User: How can a nanobody grip a surface where greasy side chains lie among lysines and arginines, whose charges are costly to bury? The target is a GIY-YIG domain-containing protein from candidate-phyla bacteria.

Target: MYYVYILFSKKDGNLYIGYTNDLKRRLREHKSGQSIATRNRLPLLLIHYESYLKWSDAKRREKFLKGGKGRAEFKIQLQDILRELGYKHL

Starting nanobody: QVQLVESGGGLVQPGGSLRLSCAASGFLFSVYEMNWVRQPPGKGLEWVSDIMPIIGFKTYADSVEGRFTIIRDNDKKMVYLQMTSLKTEDTAVYYCARGEFRGAYRGGTGGLDYEGQGTQVTVSS

A model of the two together, with the target as the first chain:
Amino acid sequence: MYYVYILFSKKDGNLYIGYTNDLKRRLREHKSGQSIATRNRLPLLLIHYESYLKWSDAKRREKFLKGGKGRAEFKIQLQDILRELGYKHL
Amino acid sequence: QVQLVESGGGLVQPGGSLRLSCAASGFLFSVYEMNWVRQPPGKGLEWVSDIMPIIGFKTYADSVEGRFTIIRDNDKKMVYLQMTSLKTEDTAVYYCARGEFRGAYRGGTGGLDYEGQGTQVTVSS
Repeated sequence: MYYVYILFSKKDGNLYIGYTNDLKRRLREHKSGQSIATRNRLPLLLIHYESYLKWSDAKRREKFLKGGKGRAEFKIQLQDILRELGYKHL
Repeated sequence: QVQLVESGGGLVQPGGSLRLSCAASGFLFSVYEMNWVRQPPGKGLEWVSDIMPIIGFKTYADSVEGRFTIIRDNDKKMVYLQMTSLKTEDTAVYYCARGEFRGAYRGGTGGLDYEGQGTQVTVSS
């Protein structure tokens, strides 16, 4: 299984979108500050994940979500949790 | 405000079973990792288990893996610890704790919010 996931940073009020073939290990890395991409953005909360059988489908989804149309999509889909957490780009 | 209330502890014989409960309130329970930690007599806190939000990945300390099961119920805002094959070494006060991804420390006892009084588990023949 291949995963696309969204973390919310309580420190900066923004999101991190990631991709992995081992979600459990990757979330532990973020939690412990071992990820260079997110260690200066702690604390983080997992707010969304998607799973795919093929890595190319997951990678395509990750690229989409990092773009403007993808961000517009998840703002609608996740609007309640994003509003509750104070996501700054709603 | 955040409240965590542990219950279900008691006296049990070695090899016995016990189920601990943790009632949570005052926060958005479904997006937080939940943990069990324990404090054996005269010792510091020892991490036991956690369960991730949403996907529900479970992790256990080596000393309890295969014997303990962590369970969460988001609708009831409850965390459980199902304990089996209990040993005298499992004697401790058990706490549930809310987790956040806070820094360089791993998923031990660091970065956990402890709000409850704990529940005593005593394993004795």

Advisor: It has to cover nonpolar surface while leaving each charge either water or a partner. The structures and binding effects discussed here are computed predictions, not measurements. Numbering runs sequentially along each chain, with no antibody scheme. All edits are in the binder, and each candidate is compared with its parent, the best design so far.

User: What does I54S do?

Advisor: Predicted affinity is lower. Serine replaces a hydrophobic side chain with a small polar one, but neither design is placed reliably on the target, so contacts cannot explain the result.

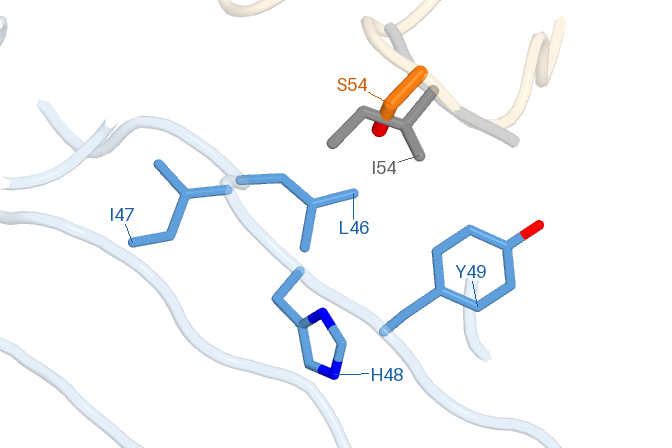
I54S near target L46, I47, H48 and Y49, with the old side chain gray, the new orange and target residues blue. Dashes in these pictures mark polar contacts in a single prediction; the text counts only contacts that most of the models share.

User: And F101R with Y105L?

Advisor: The pair is predicted to be deleterious. Two aromatic rings go at once, and with no dependable pose before or after, the cause stays open.

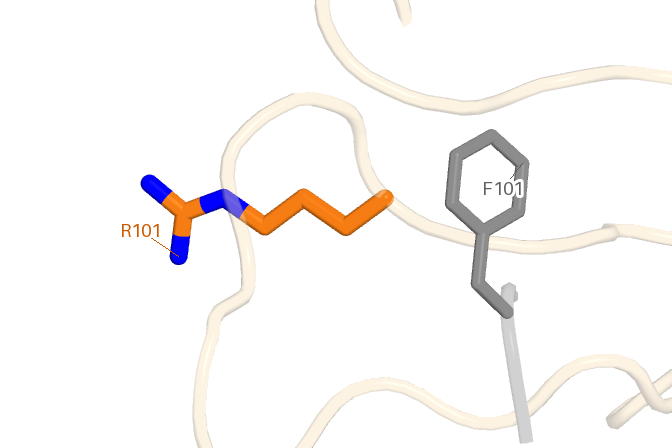
F101R, with the old binder laid onto the new pose.

User: What about F57D with F101L?

Advisor: This candidate comes out behind in the prediction. Its placement is also uncertain, and the start remains the parent.

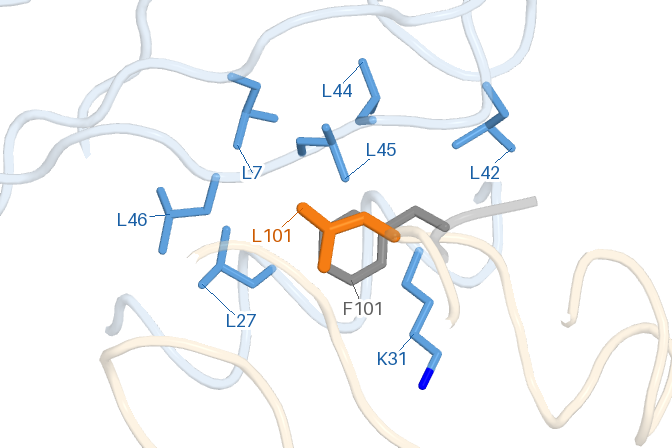
F101L amid target L7, L27, K31 and L44.

User: How does I54L with R102S fare?

Advisor: Predicted affinity is higher, and both edits carry forward. A defined pose emerges: binder L54 lies against target strand residues L46, I47, H48 and Y49, while binder S102 grazes target K31, L42 and P43. Leucine may fit the strand better, and removing arginine may ease repulsion near that lysine, but neither edit can be credited alone.

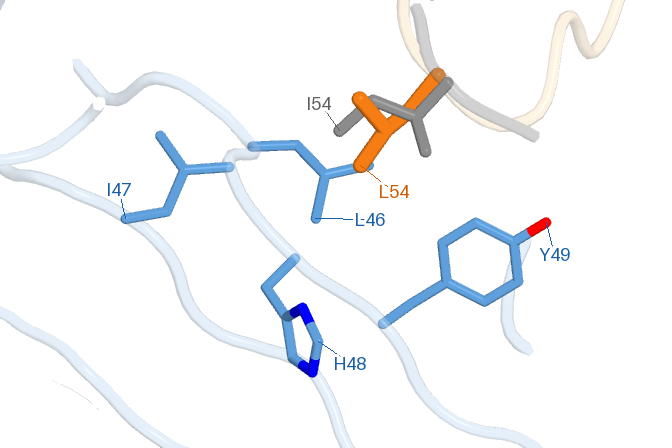
I54L beside target L46, I47, H48 and Y49.

User: What happens with F57D and K58Q?

Advisor: Together they are predicted to be strongly deleterious. In the parent, F57 rests on target helix residues L23, K24 and L27, and binder K58 has a backbone hydrogen bond to target K24. The candidate has no reliable pose.

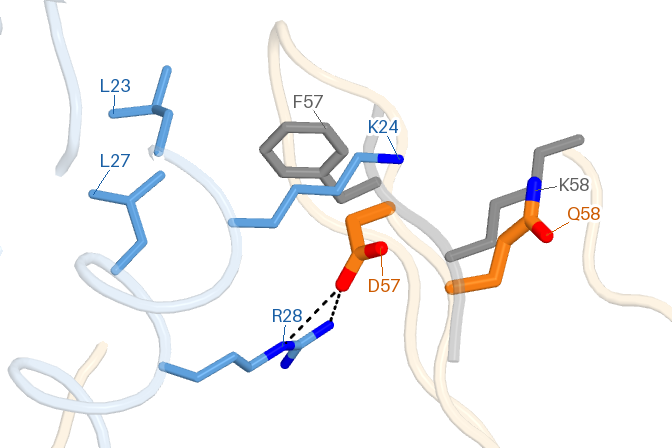
F57D and K58Q near target L23, K24, L27 and R28.

User: And F57D alone?

Advisor: Predicted affinity is much lower, and the pose is again unresolved, so the loss does not require K58Q. This parent seems to depend on the ring's contact with the helix.

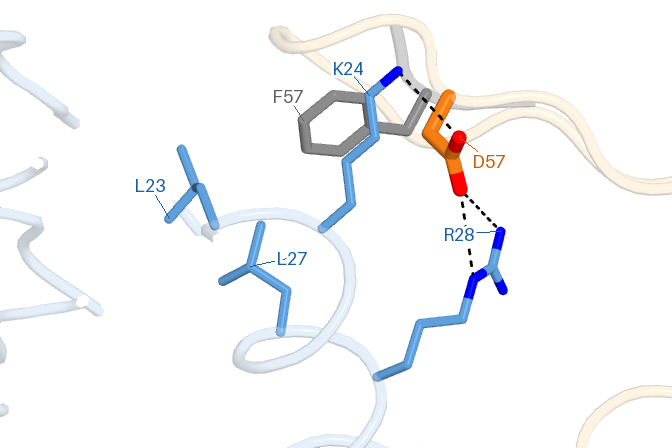
F57D beside target L23, K24, L27 and R28.

User: What does F101Y do?

Advisor: It comes out far behind in the prediction. Binder F101 nestles among target L27, H30, K31 and L44, its backbone hydrogen-bonded to that of L44. With tyrosine the placement becomes uncertain, perhaps because the hydroxyl finds neither room nor a partner.

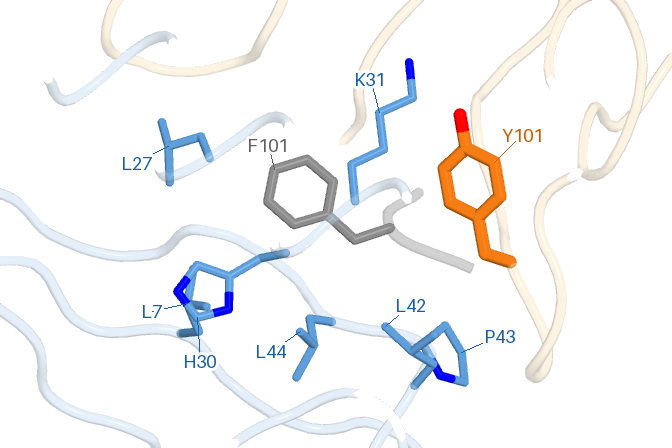
F101Y laid onto the parent's pose, among target L27, H30, K31 and L44.

User: How about S102M?

Advisor: Predicted affinity is much lower. Serine only brushes target K31, L42 and P43, and the methionine candidate cannot be placed with confidence. A long side chain may be hard to accommodate here.

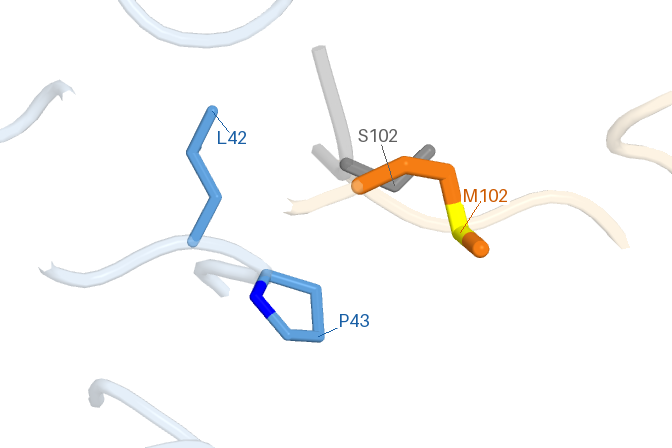
S102M next to target L42 and P43.

User: And I55V?

Advisor: It is predicted to be neutral, so the parent keeps I55. Both side chains touch target L46 and Y49, with valine contacting target L27 in place of L23. Either branched hydrophobe appears adequate.

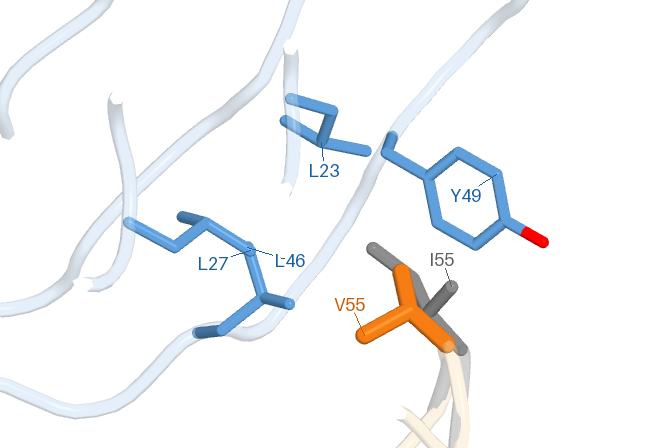
I55V among target L23, L27, L46 and Y49.

User: What comes of Y105P?

Advisor: It comes out ahead in the prediction and joins the parent. Neither residue touches the target steadily, and binder R106 now approaches target R28, a like charge, so the contacts do not explain the gain. Proline might restrict the binder loop to a useful shape.

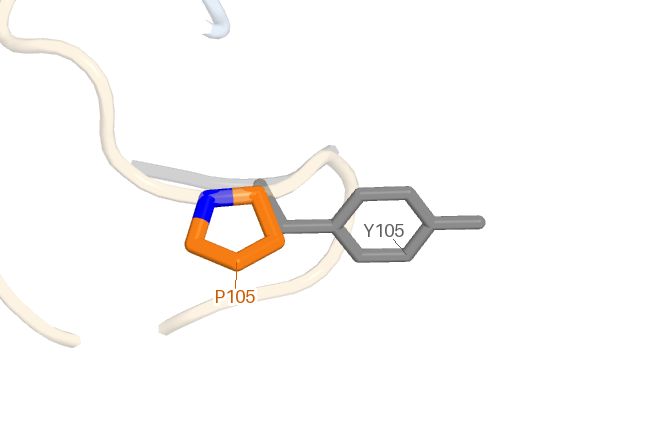
Y105P, with no target residue close enough to draw.

User: What does F57D do on this parent?

Advisor: Here it is predicted to be beneficial, and it is kept. The ring's packing on target L23 and L27 goes, but aspartate still touches target K24, forms salt bridges with K24 and R28, and has a backbone hydrogen bond to R28. Binder I55 shifts from target L23 to L27.

An acid suits this basic helix, yet the same edit is strongly deleterious in the prediction without Y105P. The proline may steady the binder enough for charge pairing to replace aromatic packing.

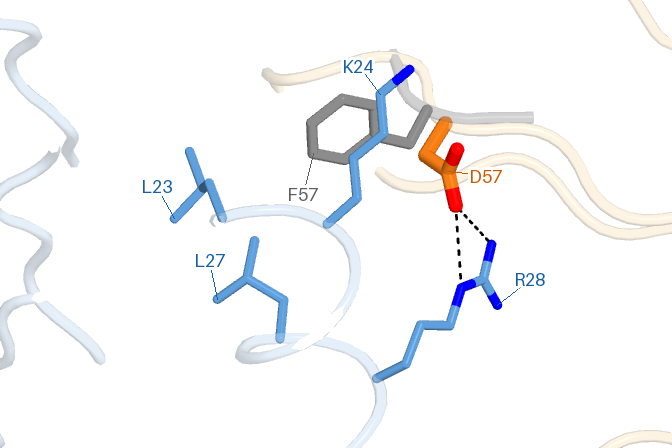
F57D with target L23, K24, L27 and R28.

User: What about L28N with F101I?

Advisor: Predicted affinity is much lower, with no trustworthy pose. In the parent, L28 covers target I81 and E84, while binder F101 reaches target L7 as well as its earlier partners. Added polarity at the first position or loss of the ring at the second could be responsible.

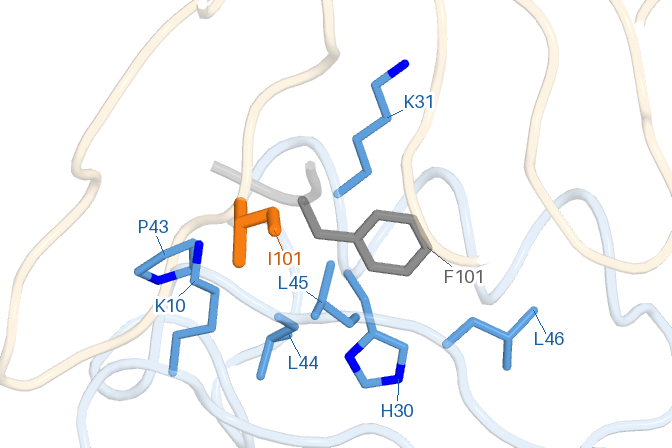
F101I laid onto the parent's pose, near target H30, K31 and L44.

User: And P53A?

Advisor: The candidate comes out ahead in the prediction and becomes the parent. Proline only skims target L46, and alanine makes no lasting contact. The benefit may be indirect, through a freer backbone beside binder L54 and I55.

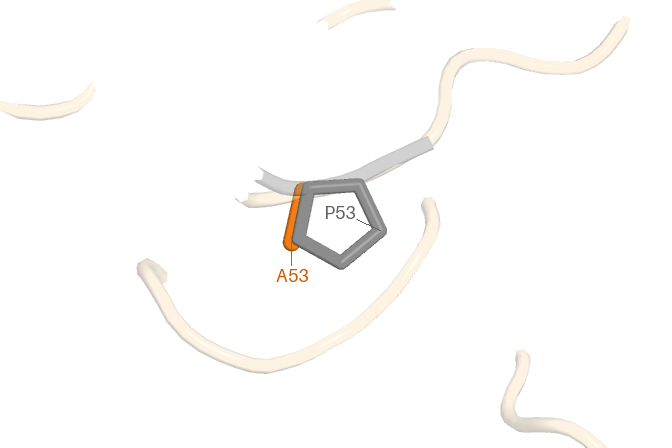
P53A, with no target residue near enough to show.

User: How does L28I fare?

Advisor: Predicted affinity is about the same, and binder L28 stays. Isoleucine keeps the contacts with target I81 and E84 and adds L85, so touching more residues need not help.

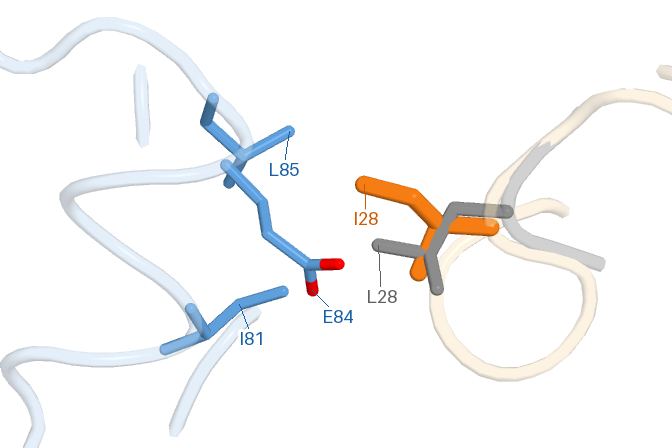
L28I against target I81, E84 and L85.

User: What does F101Y do in this background?

Advisor: It is predicted to be strongly deleterious. Phenylalanine fits among target L7, L27, H30, K31 and L44, whereas tyrosine leaves the pose undefined. The intervening edits apparently make the hydroxyl no more welcome.

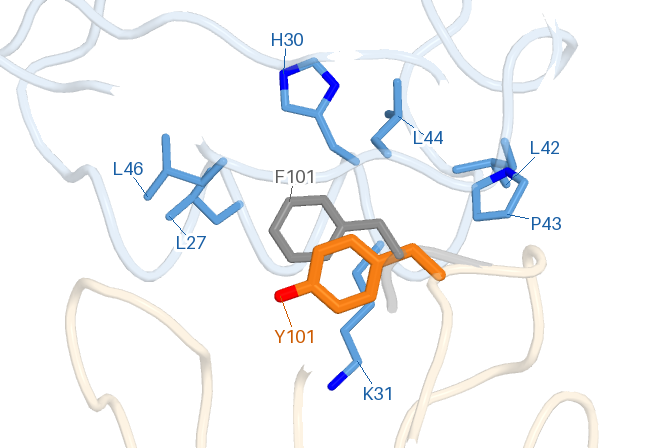
F101Y near target L27, H30, K31 and L44.

User: And F101V?

Advisor: It falls far behind in the prediction and has no settled pose. Valine is hydrophobic, but probably too short to fill the space the ring occupies.

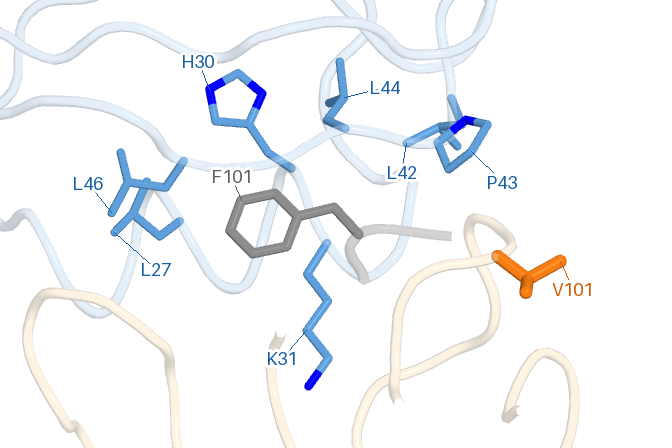
F101V laid onto the parent's pose, near target L27, H30, K31 and L44.

User: What about E100W?

Advisor: Predicted affinity is lower. Tryptophan keeps the contact with target P43 and adds L45, and binder V31 reaches target I81. However, target K10 loses its salt bridge to binder E100 and its hydrogen bond to binder Y32. Those losses seem to outweigh both the new packing and the separation of binder R98 from that lysine's like charge.

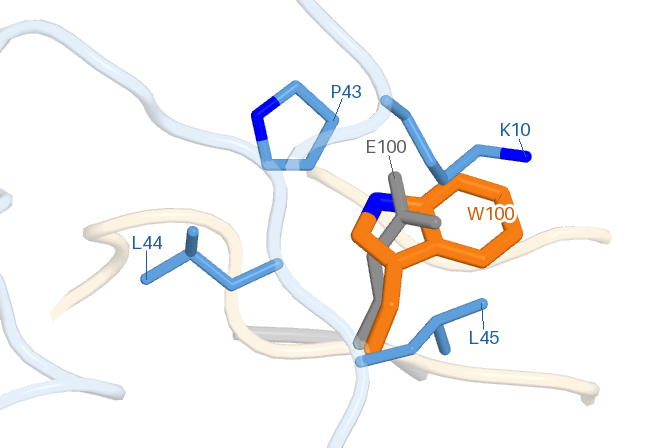
E100W beside target K10, P43, L44 and L45.

User: And F101M?

Advisor: Predicted affinity is much lower. Methionine keeps the backbone hydrogen bond to target L44 and the packing on L27, K31 and L44, but misses L7 and H30. Binder V31 also loses target L45. A flexible chain appears to be a poor substitute for a broad, flat ring.

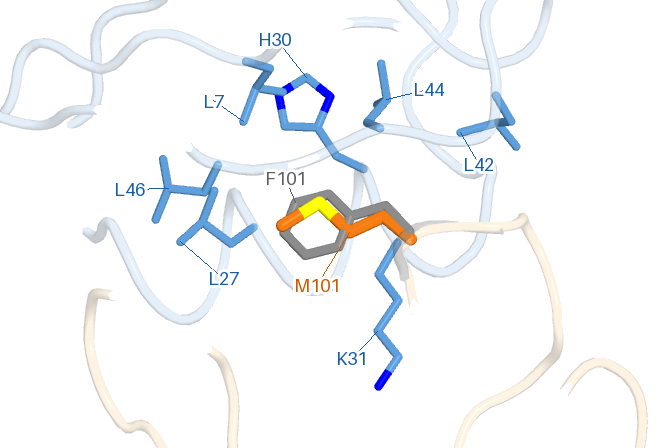
F101M among target L7, L27, H30, K31 and L44.

User: Which design is best overall?

Advisor: The one carrying P53A, I54L, F57D, R102S and Y105P, whose predicted affinity is far higher than the start's.

Its sequence: QVQLVESGGGLVQPGGSLRLSCAASGFLFSVYEMNWVRQPPGKGLEWVSDIMALIGDKTYADSVEGRFTIIRDNDKKMVYLQMTSLKTEDTAVYYCARGEFSGAPRGGTGGLDYEGQGTQVTVSS

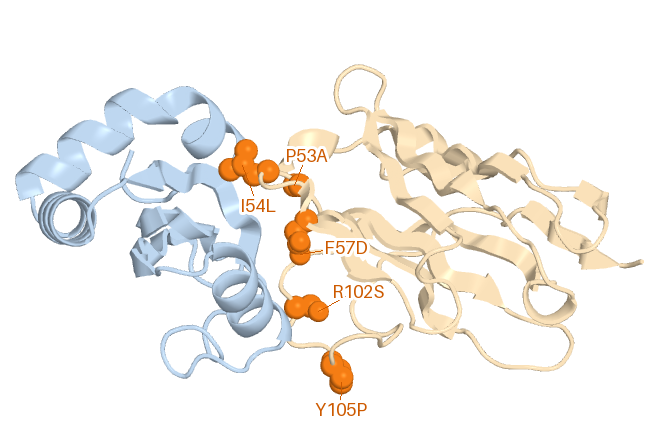
The final complex, target pale blue and binder pale orange, with side chains that differ from the start as orange spheres.

User: So what does this target want from a binder?

Advisor: The predictions favor a closely fitted hydrophobic center. Binder F101 sits among target L7, L27, H30, K31 and L44, and tyrosine, valine and methionine each fall far short of it. Binder L54 and I55 cover the area around target Y49, and binder L28 meets target I81. Binder positions 55 and 28 each tolerate a similar aliphatic residue.

Around that center, they favor acids facing the target's bases: binder D57 with target K24 and R28, binder E100 with target K10, and the unedited binder E33 and D50 with target K31. Of these, D57 helps only once binder P105 is present. In supporting roles they prefer that proline, alanine at binder position 53 and serine at 102.

They disfavor a long side chain at binder position 102, serine at 54, trading the E100 salt bridge for bulk, and replacing F101.